Side-chain requirements for a minibinder against SixA

The site on the bacterial phosphohistidine phosphatase SixA combines a strand bearing nonpolar side chains with a loop that presents backbone groups, an aromatic ring and positive charges. A binder has to cover the nonpolar surface while giving partners to the polar groups it takes out of water. All structures and outcomes here are computed rather than measured, with each effect obtained by comparing predicted interfaces.

Target sequence: MLLYLFRHGVAIDPADPECPPDAERPLTREGIEKTRLAARGLRKLGVKPDLILSSPLVRAIETAEIVARELGWAKEKIHRTAALEPDSDPAELLKELARLKKESVLCAGHAPHLDELIARAVGVRVAFTGLKKAGAACLEFASPASSRGVLLWLLPPKVLRQLEG

Starting binder sequence: MSDSDVRITIIDVERDDDDRRARIDVMIEGPNGPPLVLSISYDRSKPLSEQKAEIEEVLEEIYRVVRNQFGVSPADRVVDVLRRFAERIER

The binder has 91 residues, so all higher numbers belong to the target, and all substitutions are in the binder. In the starting model, binder Pro35 and Val37 form backbone hydrogen bonds with target Leu154, as Ser39 does with Phe128. The binder's first helix lies against Val124, Val126 and Phe128, while Asp12 and Asp25 form salt bridges with Lys132. This design is the initial running best.

Mutant 1 carries Glu61Ser and Ile62Thr in the first helix and is predicted to bind better. Glu61 rests against target Val124, whereas Ser61 also meets Phe128 and hydrogen bonds to the Val126 backbone. Position 62 only grazes Phe128 in either form. Elsewhere, Leu36 gains contact with Leu154, and Ser39 loses its backbone bond to Phe128 and its contact with Thr129. A small hydroxyl side chain plausibly fits this loop better than a long acid, although neither substitution is tested alone. Both are carried forward in the new running best.

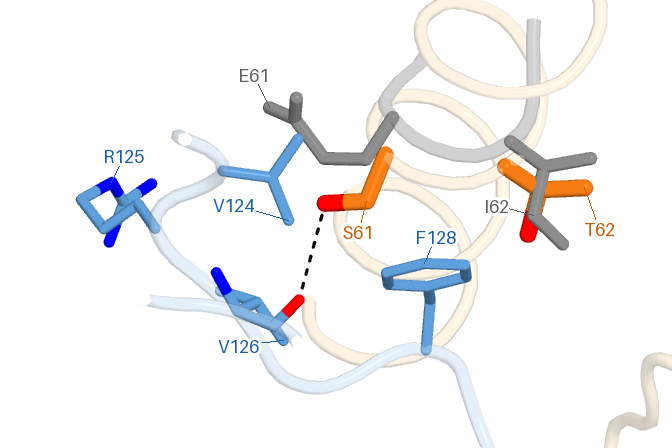
Glu61Ser and Ile62Thr beside target Val124, Val126 and Phe128, with old side chains gray, new ones orange and target residues blue. The close-ups each come from a single predicted structure, whose polar contacts are dashed; the text counts only contacts that most of the models share.

With Gly33Arg and Leu36Ile in mutant 2, computed binding goes down sharply. In the third strand, Leu36 touches target Leu151, Trp153 and Leu154, but isoleucine, which branches nearer the backbone, misses Leu154. Loop position 33 has no stable target contact before or after. Binder Glu14 loses a salt bridge to Lys132, Arg23 stops packing against that lysine, and Ser61 loses its hydrogen bond, suggesting a wider shift in fit.

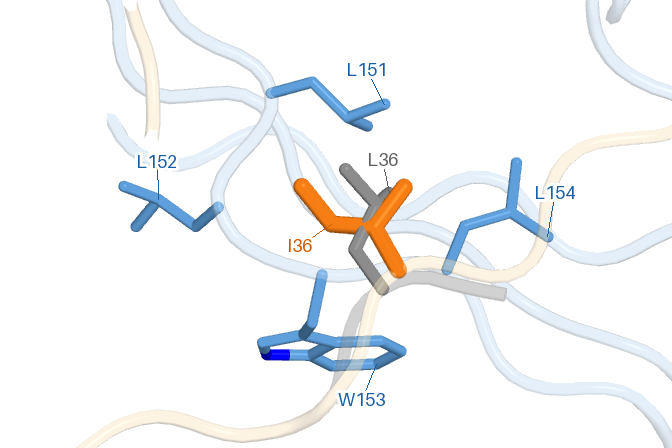
Leu36Ile beside target Leu151, Trp153 and Leu154.

Mutant 3 combines Arg23Tyr, Asp25Glu and Glu57Ala and is predicted to bind much worse. Arg23, in the second strand, hydrogen bonds to the Gly130 backbone and lies against Gly130 and Lys132, while tyrosine makes no lasting contact. Glu25 retains the salt bridge to Lys132. In the helix, Ala57 gives up a salt bridge to Arg125 and most of the contact with Val126. These losses appear to outweigh any relief from removing a positive charge near Lys132.

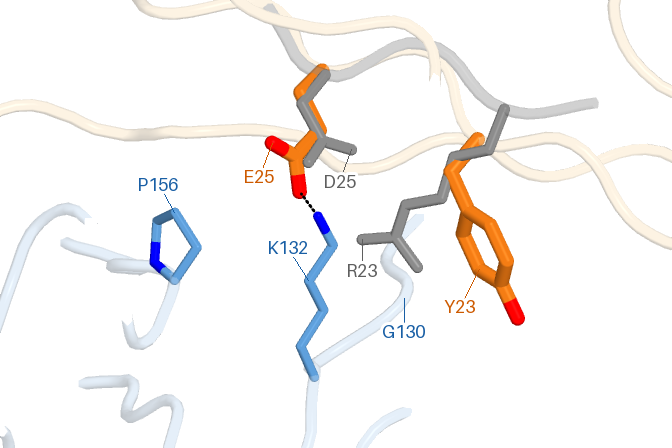
Arg23Tyr and Asp25Glu beside target Gly130 and Lys132.

In mutant 4, the pairing of Leu36Tyr and Arg64Met is predicted to be strongly deleterious. The model cannot place this binder reliably, so its new contacts are unknown. Helix residue Arg64 only brushes Gly123 and Val124, so a poor fit of the larger, more polar tyrosine among Leu151, Trp153 and Leu154 seems the likelier cause.

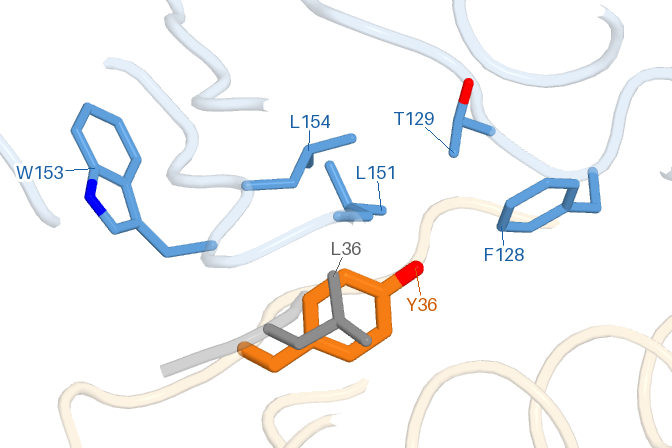
Leu36Tyr with target Phe128, Leu151, Trp153 and Leu154.

Asp12Ala and Val58Trp, in mutant 5, are predicted to weaken binding greatly. Alanine removes a first-strand charge that pairs with Lys132, and tryptophan puts a large ring where a compact valine meets Phe128. No dependable bound arrangement emerges, and either lost attraction or crowding could be responsible.

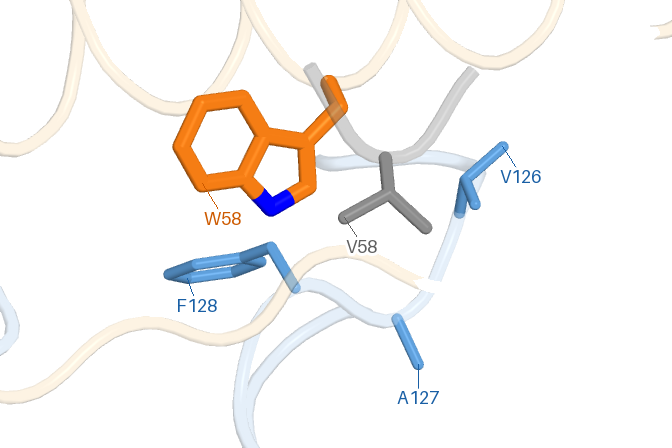
Val58Trp beside target Val126, Ala127 and Phe128.

Mutant 6 introduces Pro34Leu, Leu36Ile and Asn68Glu, and computed binding falls steeply. Loop residue 34 keeps its contact with Trp153 but loses target Leu45, and Ile36 again misses Leu154. The Asp12 salt bridge and the contacts of Arg23 with Gly130 also disappear. Glu68 gains a salt bridge to Arg148 from a previously unengaged helix position, which apparently cannot compensate.

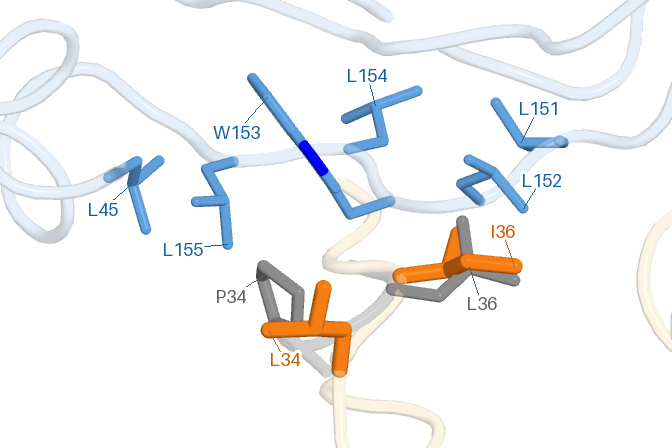
Pro34Leu and Leu36Ile with target Leu45, Leu151, Trp153 and Leu154.

Mutant 7, with Asp12Lys and Ser39Leu, is predicted to bind far worse. Its placement is uncertain, but the charge reversal probably turns attraction to Lys132 into repulsion. Leucine also brings nonpolar bulk to the third strand where serine hydrogen bonds to the Gly130 backbone.

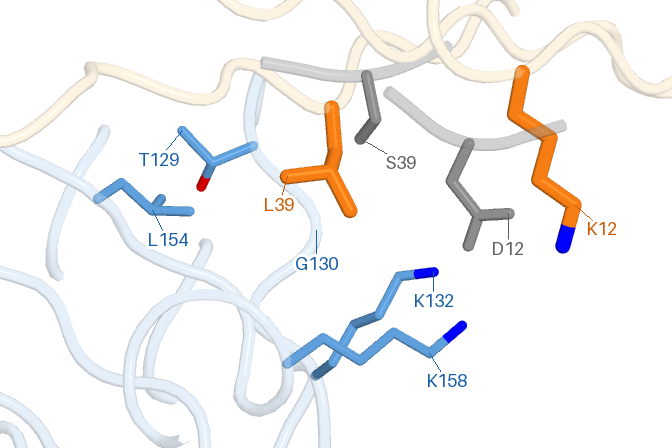
Asp12Lys and Ser39Leu near target Thr129, Gly130 and Lys132.

The combination of Leu36Ile, Ser49Asp and Lys52Arg in mutant 8 is predicted to be highly deleterious. Helix positions 49 and 52 have no stable target contact in either form, leaving the loss of Leu154 by residue 36 as the visible change. Three mutants now share Leu36Ile and a large predicted loss, which suggests a preference for leucine, although each has other substitutions too.

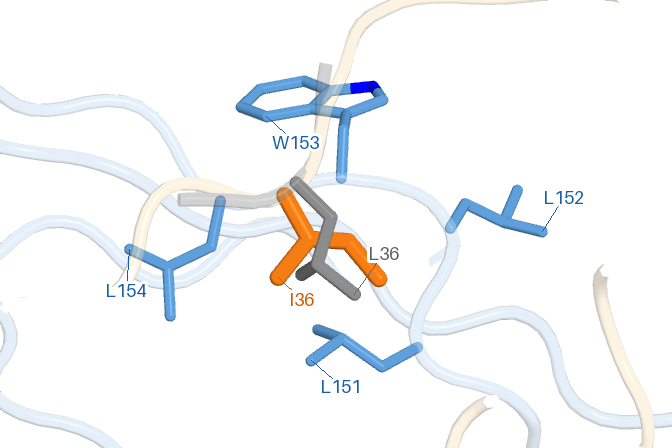
Leu36Ile against the target strand from Leu151 to Leu154.

For mutant 9, which carries Ile11Val, Lys46Arg and Val58Ile, computed binding goes down markedly. Shortening first-strand residue 11 removes glancing contacts with Pro156 and Val159. Loop residue 46 stays unengaged, and residue 58 still sits against Phe128. These small differences do not explain so large a drop.

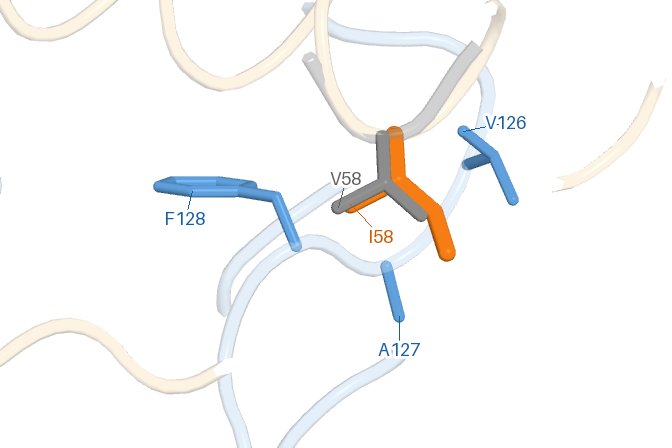
Val58Ile beside target Val126, Ala127 and Phe128.

Mutant 10 pairs Glu14Gln with Asp25Trp and is predicted to bind much more weakly. Both original acids reach from the binder's strands to form salt bridges with Lys132, and neither replacement is charged. The complex is not modelled with confidence, plausibly because the lysine loses these partners or the tryptophan does not fit.

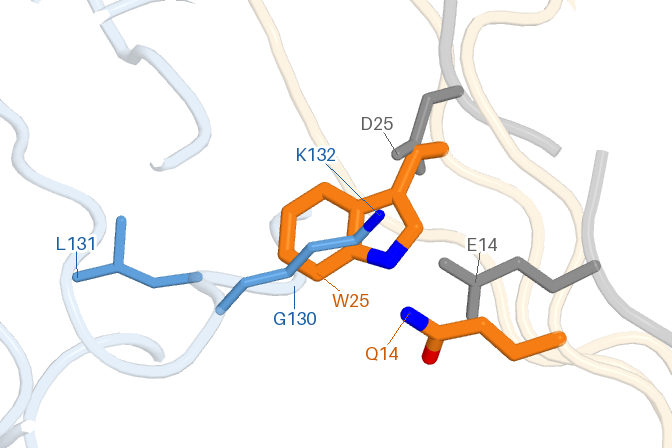
Glu14Gln and Asp25Trp near target Gly130 and Lys132, with the mutant laid onto the earlier design's pose.

Leu36Glu, Glu57Met and Gln69Asn together, in mutant 11, are predicted to weaken binding severely. Without a reliable structure, the reasons are inferred. Glu36 would bring a charge into a nonpolar patch, and Met57 cannot form a salt bridge with Arg125. The shorter Asn69 may fail to reach Val150 and the Leu151 backbone, which Gln69 contacts from the helix.

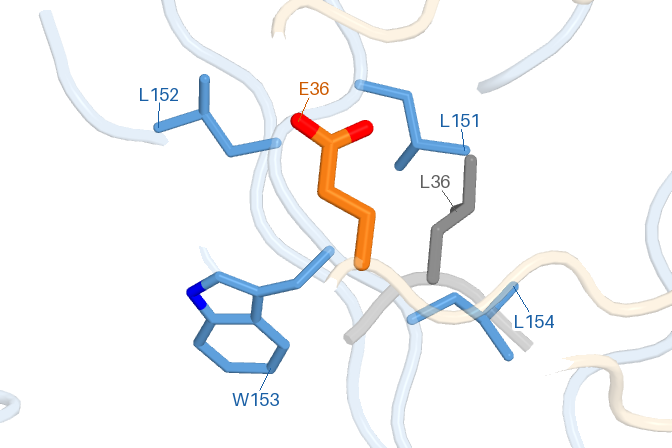
Leu36Glu beside target Leu151, Trp153 and Leu154.

In mutant 12, Ile11Lys, Glu14Leu and Ser61Arg send computed binding far down. The bound position is unresolved. Arginine may be too long for the space serine occupies by Val124, Val126 and Phe128, but Leu14 also removes a partner of Lys132, and Lys11 adds charge near the nonpolar Pro156 and Val159.

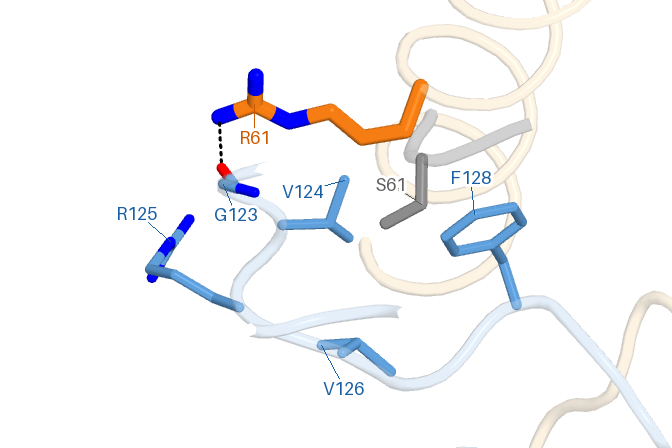
Ser61Arg with target Val124, Arg125, Val126 and Phe128.

Mutant 13 contains Val37Trp and Arg64Ser, a pair predicted to be very deleterious. Val37 bonds to the Leu154 backbone and rests on Pro156, whereas Arg64 touches the target only lightly. The model finds no convincing placement, perhaps because tryptophan obstructs the close approach that strand pairing needs.

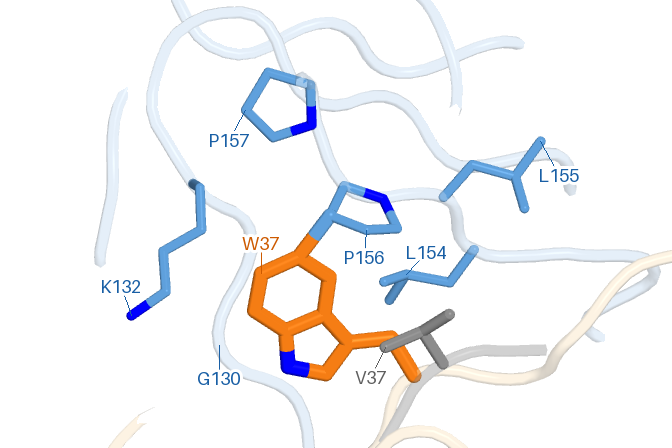
Val37Trp near target Lys132, Leu154 and Pro156.

With Pro35Phe and Gln69Glu, mutant 14 is predicted to bind substantially worse. Its contacts cannot be assigned. Pro35 lies against Leu155, and its rigid ring may set the loop for backbone bonding to Leu154. Glu69 lacks the amide donor with which glutamine probably bonds to the Leu151 backbone, so either substitution could contribute.

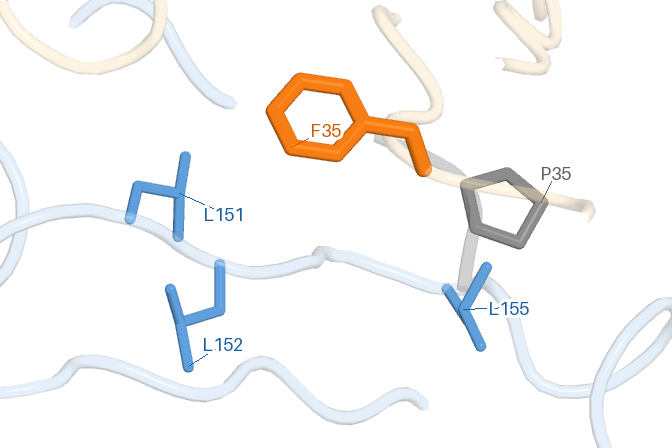
Pro35Phe beside target Leu151, Leu152 and Leu155.

Mutant 15 brings together Asp12Tyr, Asp25Gln and Glu57Trp, and computed binding drops heavily. The original acids form salt bridges, Asp12 and Asp25 with Lys132 and Glu57 with Arg125. No trustworthy complex results, consistent with lost charge complementarity, though the added aromatic bulk may also matter.

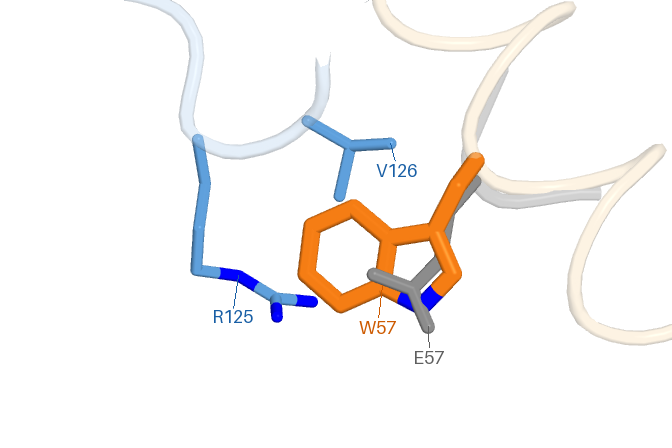
Glu57Trp beside target Arg125 and Val126, with the mutant laid onto the earlier design's pose.

In mutant 16, the combination of Asp18Arg, Val58Ile and Pro74Val is predicted to be beneficial. Ile58 meets Phe128 as valine does, and neither loop position 18 nor second-helix position 74 engages the target before or after. Ser39 regains its backbone bond to Phe128 and its contact with Thr129, and Arg64 settles against Val124, while Leu36 loses Leu154 and Glu57 loses Val126. The binder may sit better along the target loop, but no single substitution can be credited, particularly as Val58Ile also occurs in mutant 9. Loss of the Leu154 contact alone now seems insufficient to explain the Leu36Ile mutants. All three substitutions are carried forward.

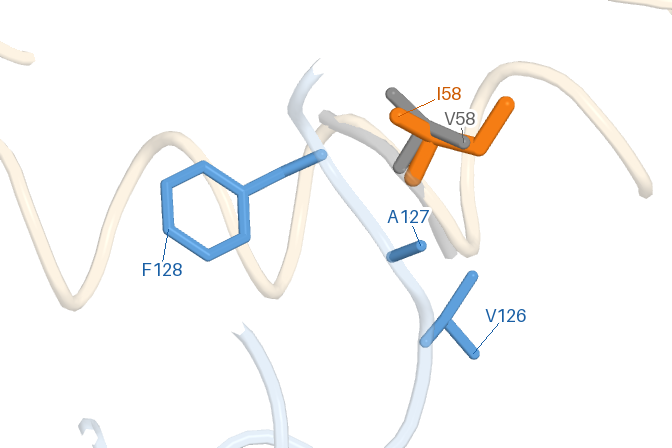
Val58Ile with target Val126, Ala127 and Phe128.

Mutant 16 is the best design overall and is predicted to bind far better than the start, with a confidently modelled interface. It carries Asp18Arg, Val58Ile, Glu61Ser, Ile62Thr and Pro74Val.

Final binder sequence: MSDSDVRITIIDVERDDRDRRARIDVMIEGPNGPPLVLSISYDRSKPLSEQKAEIEEILESTYRVVRNQFGVSVADRVVDVLRRFAERIER

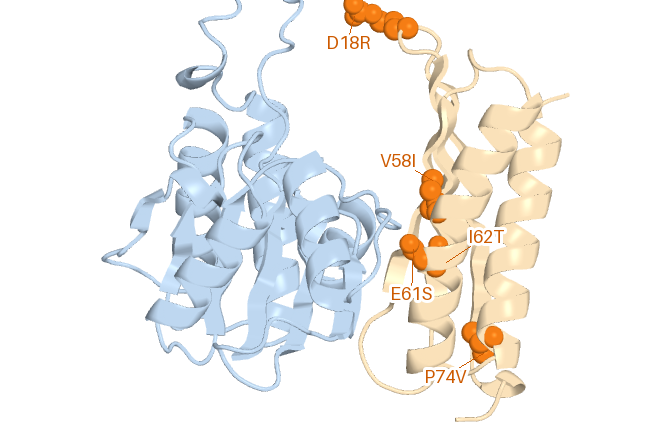
The final complex, with the target pale blue, the binder pale orange and side chains that differ from the start as orange spheres.

The predictions favor a binder that pairs its backbone with target Leu154 and Phe128 through positions 35, 37 and 39. The preferred side chains along this stretch are prolines at 34 and 35, leucine at 36 against Leu151 and Trp153, a compact valine at 37, and serine at 39 near Gly130. Target Phe128 is covered by aliphatic residues at 38, 58 and 65, with a small hydrogen-bonding serine at 61 beside the Val126 backbone. Acids at 12, 14 and 25 surround Lys132, and Arg23 bonds to the Gly130 backbone.

Because every mutant combines substitutions, the cautions for individual positions are inferences. The predictions disfavor removing or reversing the negative charges facing Lys132, replacing Leu36 with isoleucine, tyrosine or glutamate, and placing much bulkier side chains at 35, 37, 39, 58 or 61.